Changes to a minibinder against a putative 3-methyladenine DNA glycosylase

The target is a putative 3-methyladenine DNA glycosylase from Puniceicoccales.

Target sequence: MAKVLNRSYFSGDTSSLARDLLGTSLCRRLPSGKILRSRITETEAYDGFEDRASHAHRGPTPRNVVMFGSAGHSYIYLCYGVHWLLNIVTREKGYPAAILIRSVEPVNGPGRLTRHFHLNGSDNDRLLCRANGLWVEDDGYRPEAAMVRATPRIGVNYAGPEWSAMPWRFVWEME

Starting minibinder: SERERRERDLRIVQQALRELKEDGFAEQLLQLGIRPEDFTDHDRQMEIGLARDTIADIEEELAEM

Predicted complex (target, then binder):
Amino acid sequence: MAKVLNRSYFSGDTSSLARDLLGTSLCRRLPSGKILRSRITETEAYDGFEDRASHAHRGPTPRNVVMFGSAGHSYIYLCYGVHWLLNIVTREKGYPAAILIRSVEPVNGPGRLTRHFHLNGSDNDRLLCRANGLWVEDDGYRPEAAMVRATPRIGVNYAGPEWSAMPWRFVWEME
Amino acid sequence: SERERRERDLRIVQQALRELKEDGFAEQLLQLGIRPEDFTDHDRQMEIGLARDTIADIEEELAEM
């Protein structure tokens, strides 16, 4: 029986949750009432002021202020006017942390998946729940440990040797 | 067409990347409320990474159309 992951779930440790989300389902209700469901296959964790790869490393900006908010809220921002990226806020209010959703089955790529789910800026800073039309379901399925790879995050070489090497990108290898 | 739209998007991000690398700032960032006077080299390198990742995503999408 599937359950909706709630604020308490997302208040936990960001990197642990980023891994745990693999195999859970990202769900979206469209205006028609149709519900899209896709299993999450790739995530990245960004955790705290000390994470030199995080948008929040130098403090809040208009783009990243949602990262400092309540756990279990969407954090959606626009990249160069061309596509949206979906994150889920973690940890306690005032501590900037989030999980970037990079892929779902069968839609690879963070910009592609937000288009697939019809997400945009109007969906930013919303509690993930059925009433708001964007939520995560857990039916108990998790990929086999051997099918999960932890790697450095994509594109973070600027973060220095320690933070660029953090294995905070989690990929479910479904082959 | 959607392909034409994504090709234009690709050119937009490629231009932003060139500006970040050559001029130290991209005009598109002004639209996000980012001020040049507050923009450090760390911020610049972060934006270069984001632009490159965005370009790769769009290129992969175009290759599958």
């Amino acid at each position: 029986m599937a359950k909706v992951l709630n604020r308490s779930y997302f208040s936990g440790d960001t990197s642990s949750l980023a891994r745990d989300l693999l195999g859970t389902s990202l769900c979206r209700r469209l205006p028609s009432g149709k519900i899209l469901r896709s299993r999450i296959t790739e995530t990245e964790a960004y955790d705290g002021f000390e994470d030199r790869a995080s948008h929040a490393h130098r403090g809040p900006t208009p783009r990243n202020v949602v990262m400092f908010g309540s756990a279990g809220h969407s954090y959606i921002y626009l990249c160069y006017g061309v596509h949206w990226l979906l994150n889920i806020v973690t940890r306690e209010k005032g501590y900037p942390a989030a999980i970037l959703i990079r892929s779902v089955e069968p839609v690879n790529g963070p910009g592609r998946l937000t288009r697939h789910f019809h997400l945009n800026g109007s969906d930013n800073d919303r509690l993930l729940c059925r009433a708001n039309g964007l939520w995560v379901e857990d039916d108990g399925y998790r990929p086999e440990a051997a099918m999960v790879r932890a790697t450095p995050r994509i594109g973070v070489n600027y973060a220095g040797p320690e933070w660029s090497a953090m294995p905070w990108r989690f990929v479910w290898e479904m082959e | 067409s959607e392909r034409e739209r994504r090709e234009r998007d690709l050119r937009i991000v490629q231009q932003a990347l060139r500006e970040l690398k050559e001029d130290g700032f991209a005009e598109q960032l002004l639209q996000l409320g980012i001020r040049p006077e507050d923009f450090t080299d760390h911020d610049r390198q972060m934006e270069i990474g984001l632009a490159r990742d965005t370009i790769a995503d769009i290129e992969e999408e175009l290759a599958e159309m």

Every structure here is predicted, and every binding outcome is inferred from those predictions, not measured.

Mutant 1 is L29F+I58S, with the starting design as the reference. Binder L29, in helix 2, grazes target Y80, and I58, in helix 3, grazes target V82. The mutant scores far below the reference. It has no reliable binding pose, so contacts cannot show whether the added ring or the loss of a hydrophobic side chain matters more.

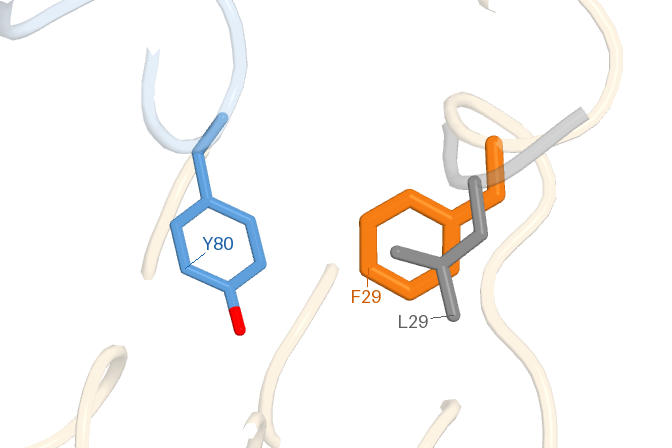
L29F beside target Y80, with the old side chain in gray, the new one in orange and the target in blue. Only one of the repeated predictions is pictured each time, with dashes for its possible hydrogen bonds; the text counts only contacts that most of the models share.

Mutant 2 is E2Y+A51N. Binder E2, in helix 1, is just within reach of target R115, while A51, in helix 3, lies against target Y80. Predicted affinity is much lower, and the binder's placement becomes uncertain. A larger, polar asparagine may fit poorly against the tyrosine ring, but neither change is tested alone.

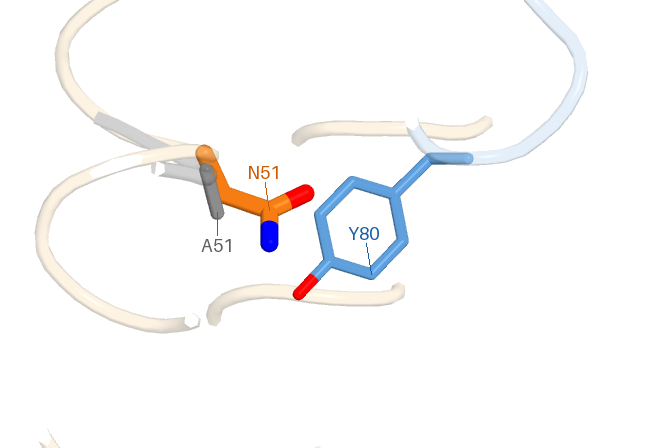
A51N laid onto the reference pose, with target Y80.

Mutant 3 is E64K, near the end of helix 3, where the glutamate forms a salt bridge with target R112. It comes out far behind in the prediction. No dependable complex emerges, probably because lysine turns an attraction to the arginine into a repulsion.

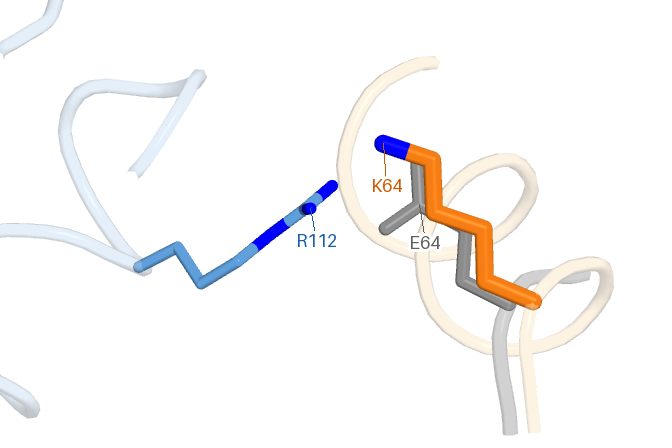
E64K overlaid on the reference pose, with target R112.

Mutant 4 is E47R+E61R, both in helix 3. Binder E47 makes a salt bridge with target R63 and hydrogen-bonds to target Y80; E61 rests against target R112 and pairs with target R115. The mutant underperforms badly in silico and cannot be placed with confidence. Arginines facing arginines are the likely cause, though the share of each change is unknown.

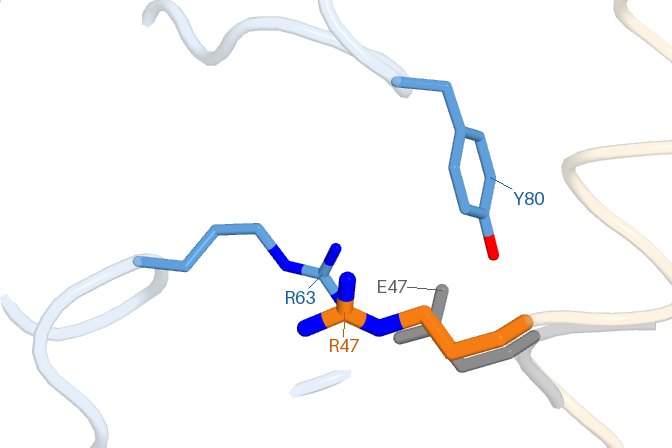
E47R laid onto the reference pose, with target R63 and Y80.

Mutant 5 is D9E+E60D. Binder D9, in helix 1, sits against target V82, and E60, in helix 3, brushes target R112. This pair is far inferior by the score. Both changes keep the charge and alter only side-chain length, and there is no trustworthy pose to explain the loss.

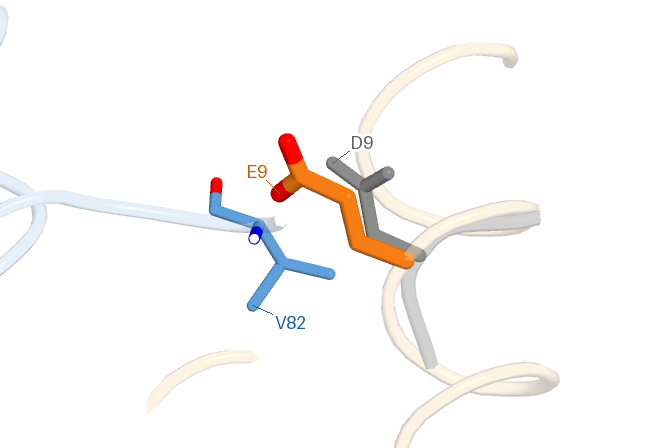
D9E overlaid on the reference pose, with target V82.

Mutant 6 is L29F alone, replacing the helix 2 leucine at the edge of target Y80. It scores below the reference. Binder F29 now packs against that tyrosine, as does binder L20, so the contacts do not explain the drop. The loss is smaller than in mutant 1, which suggests that I58S adds harm there.

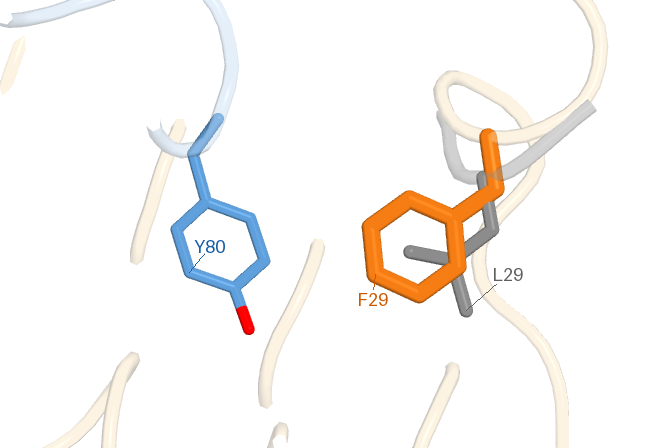
L29F next to target Y80.

Mutant 7 is H42D, early in helix 3. The histidine hydrogen-bonds to the backbone of target R52 and nestles against target R52, H57 and Y158. Predicted affinity is lower. The aspartate trades these contacts for a salt bridge with target R58, binder T40 stops packing on that arginine, and binder R5 comes close to the like-charged target R115. The new charge pair seems a poor substitute for the ring's packing and hydrogen bond.

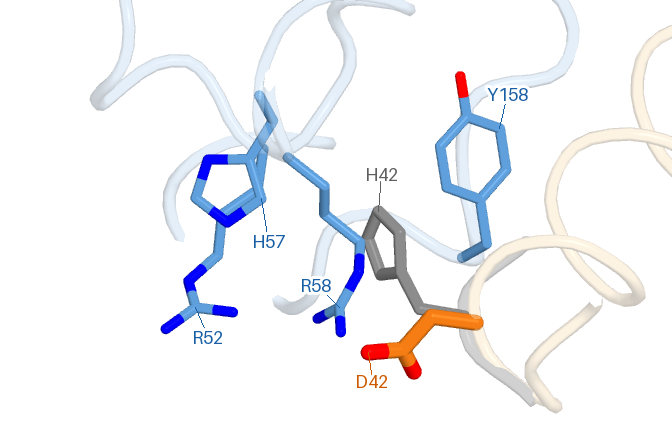
H42D among target R52, H57, R58 and Y158.

Mutant 8 is D53P, in the middle of helix 3, where the aspartate forms a salt bridge with target R102. It comes out ahead in the prediction and becomes the reference. The proline gives up the bridge and packs against target I154; binder T54 gains contact with target C79, while binder D57 stops packing on target P110. Proline usually strains a helix, so nonpolar contact or a small shift in seating may outweigh that cost here.

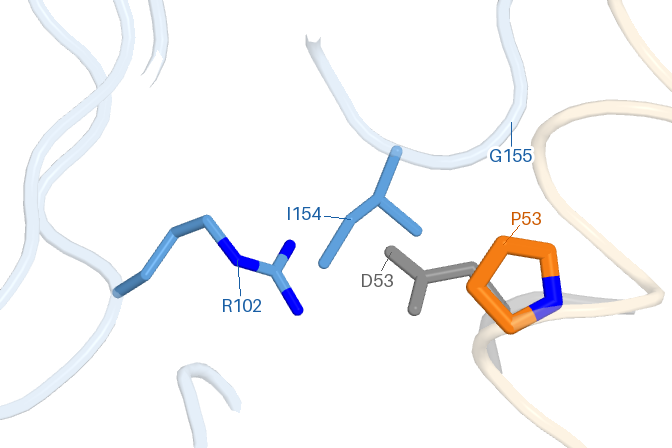
D53P with target R102, I154 and G155.

Mutant 9 adds D9E to the D53P reference, lengthening the helix 1 acid that lies against target V82. It underperforms in silico. The glutamate keeps that contact and binder I58 gains one with target H83, which leaves the loss unexplained. D9E may also contribute to the result of mutant 5, although the background differs.

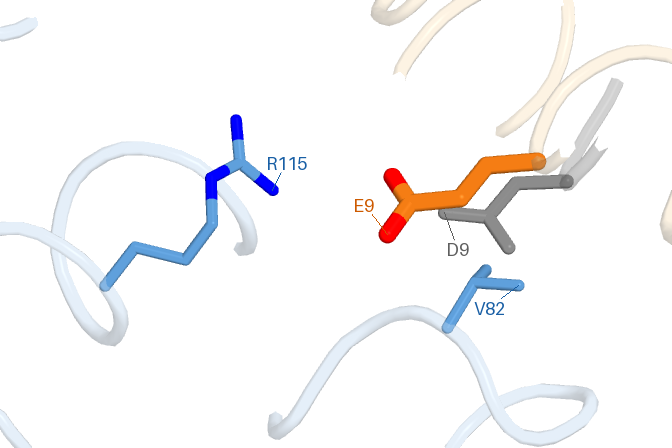
D9E with target V82 and R115.

Mutant 10 is R5L+T40I. Binder R5, in helix 1, has no lasting target contact, whereas T40, in the loop before helix 3, packs against target R58 and hydrogen-bonds to it. The mutant scores far below the reference, with no reliable pose. Isoleucine lacks threonine's hydroxyl, which could cost the hydrogen bond, but R5L may matter too.

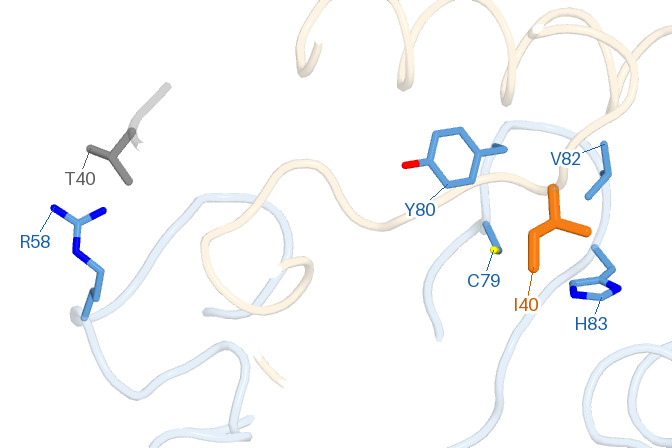
T40I laid onto the reference pose, with target R58, C79, Y80, V82 and H83.

Mutant 11 is E2D+L50F. Binder E2 only skims target R115, while L50, in helix 3, is seated on target C79 and Y80. Predicted affinity is far lower, and the binding mode is unresolved. Phenylalanine may be too bulky for the leucine's place, though its effect cannot be separated from that of E2D.

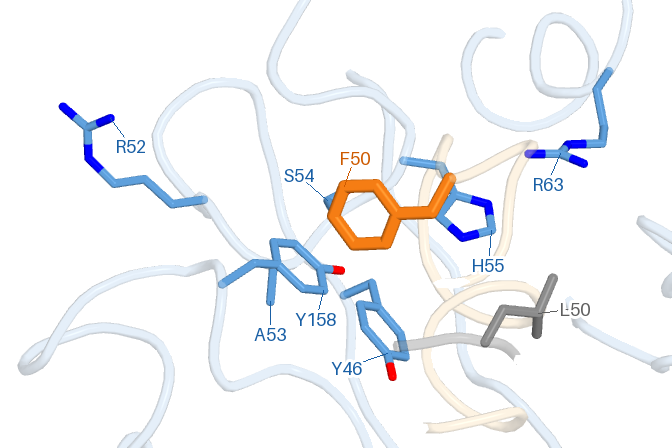
L50F overlaid on the reference pose, with target residues including R52, H55, R63 and Y158.

Mutant 12 is T54I, at a helix 3 threonine that touches target C79. It is superior by the score, so the reference now carries D53P+T54I. The isoleucine packs against both target C79 and H83. It keeps threonine's branched shape and offers more nonpolar surface, which probably fills this patch better.

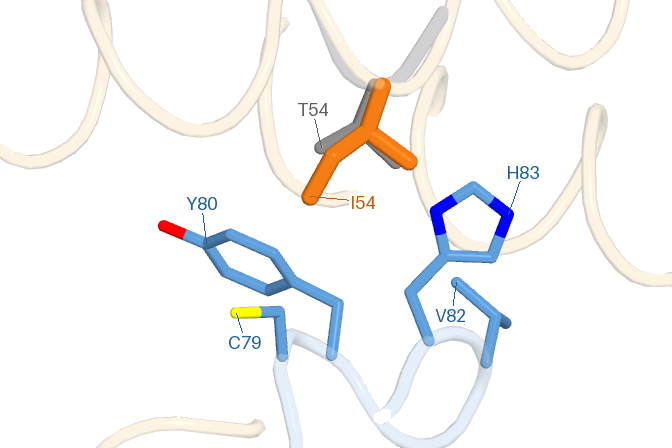
T54I with target C79, Y80, V82 and H83.

Mutant 13 is P53D+D57E, both in helix 3. Binder P53 rests on target I154, and D57 makes only glancing contact with target H83, P110 and R112. The mutant outperforms the reference in silico and replaces it, leaving T54I+D57E as the changes carried forward. The restored D53 regains its salt bridge with target R102 and also touches target I154. Binder E57 packs against target H83 and the stretch from G109 to R112, hydrogen-bonding to the backbone of target G111 and R112. Binder H42 also recovers its hydrogen bond to target R52. The longer glutamate plausibly reaches the start of a target helix, where free backbone NH groups suit a carboxylate, but neither change is isolated on this background.

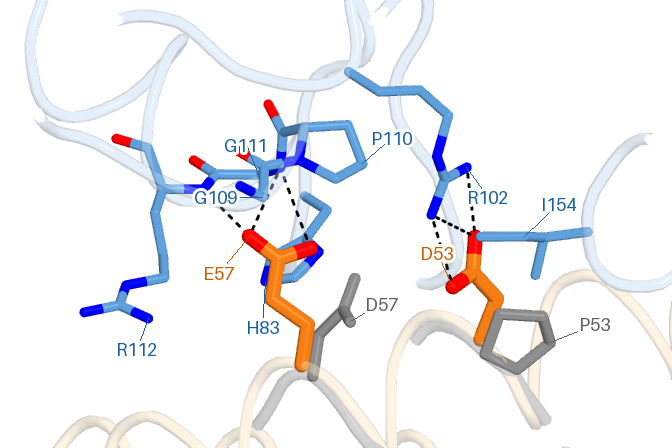
P53D+D57E with target H83, R102, G109, P110, G111, R112 and I154.

Mutant 14 is Q28E, in helix 2, where the glutamine leans on target Y80. Predicted affinity is about the same, and the reference stays. The similarly shaped glutamate keeps the contact, suggesting that charge matters little here.

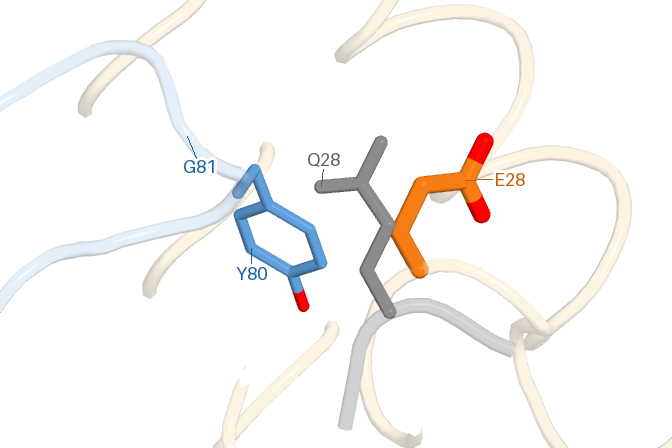
Q28E with target Y80 and G81.

Mutant 15 is F39M, at a loop position with no persistent target contact. It scores roughly level with the reference and is not kept. Methionine does not engage the target either, which may explain the tolerance, and binder V13 loses its contact with target Y80 at no evident cost.

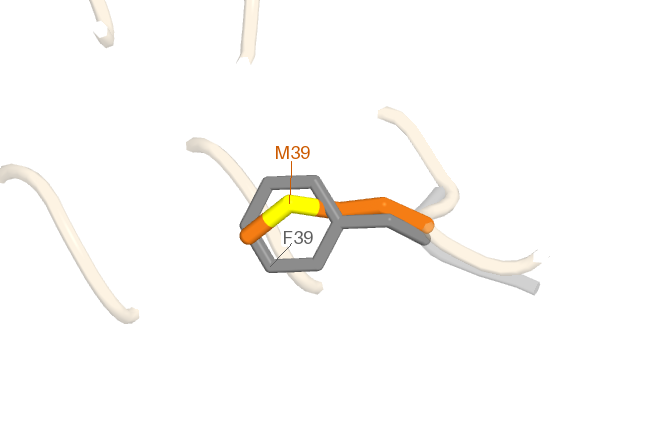
F39M, with no target residue close enough to be drawn.

Mutant 16 is E64R, at the helix 3 glutamate that pairs with target R112. It comes out far behind in the prediction. The salt bridge gives way to neighboring positive charges. Together with E64K, this points to charge reversal as the likely problem.

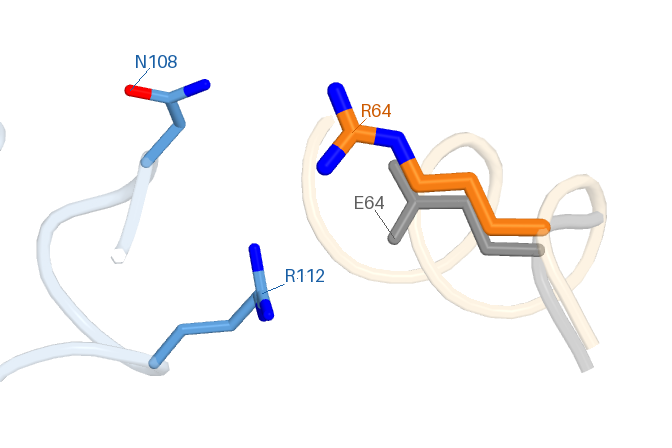
E64R with target N108 and R112.

Mutant 17 is I34E+I54Y. Binder I34, in a loop, lightly touches target R63, and I54 packs against target C79 and H83. The mutant is far inferior by the score and yields no convincing complex. Tyrosine may overfill a site that accepts threonine and isoleucine, but a charge in place of the loop's hydrophobic residue could also be responsible.

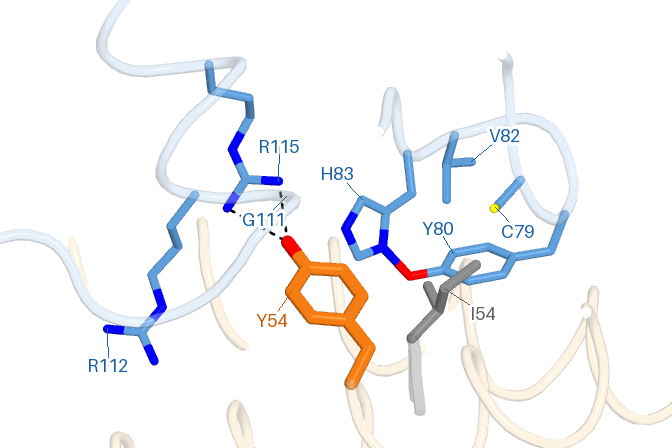
I54Y laid onto the reference pose, with target residues including C79, Y80, V82 and H83.

The best design overall is mutant 13, which differs from the start by T54I+D57E. It scores far above the starting design, and its interface is predicted with confidence.

Final sequence: SERERRERDLRIVQQALRELKEDGFAEQLLQLGIRPEDFTDHDRQMEIGLARDIIAEIEEELAEM

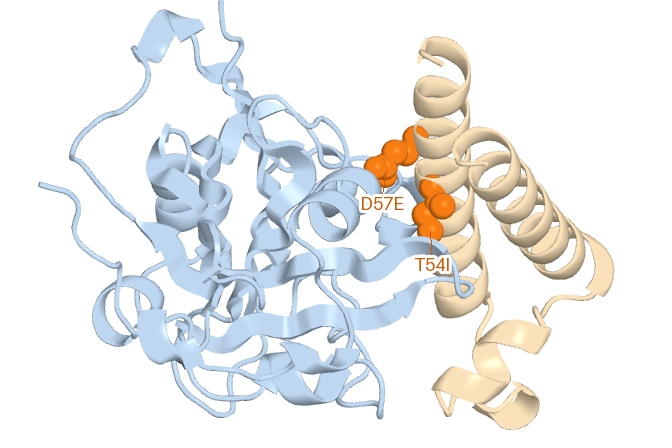
The whole final complex, with the target in pale blue, the binder in pale orange and the side chains that differ from the start as orange spheres.

The predictions favor a binder whose helix 3 presents acids to the target's arginines: binder E47 to target R63, D53 to R102, E61 to R115 and E64 to R112. The evidence is clearest at binder position 64, whereas position 53 also accepts proline packed against target I154. At position 57, the best design has a glutamate long enough to reach the backbone of target G111 and R112.

Between these charges, the predictions favor medium-sized aliphatic side chains, binder L50 and I54, over target C79, Y80 and H83. Binder H42, Q45 and M46 meet target Y158, with histidine preferred to aspartate at 42. Helices 1 and 2 cover target Y80 and V82, where binder D9 is preferred to glutamate and L29 to phenylalanine. Q28E and F39M make little predicted difference.

The clearest thing to avoid is positive charge at binder position 64, and probably at 47 or 61. Aromatic rings at 50 and 54, polar residues at 51 and 58, and loss of the hydroxyl at 40 are also suspect, although that evidence comes only from paired changes.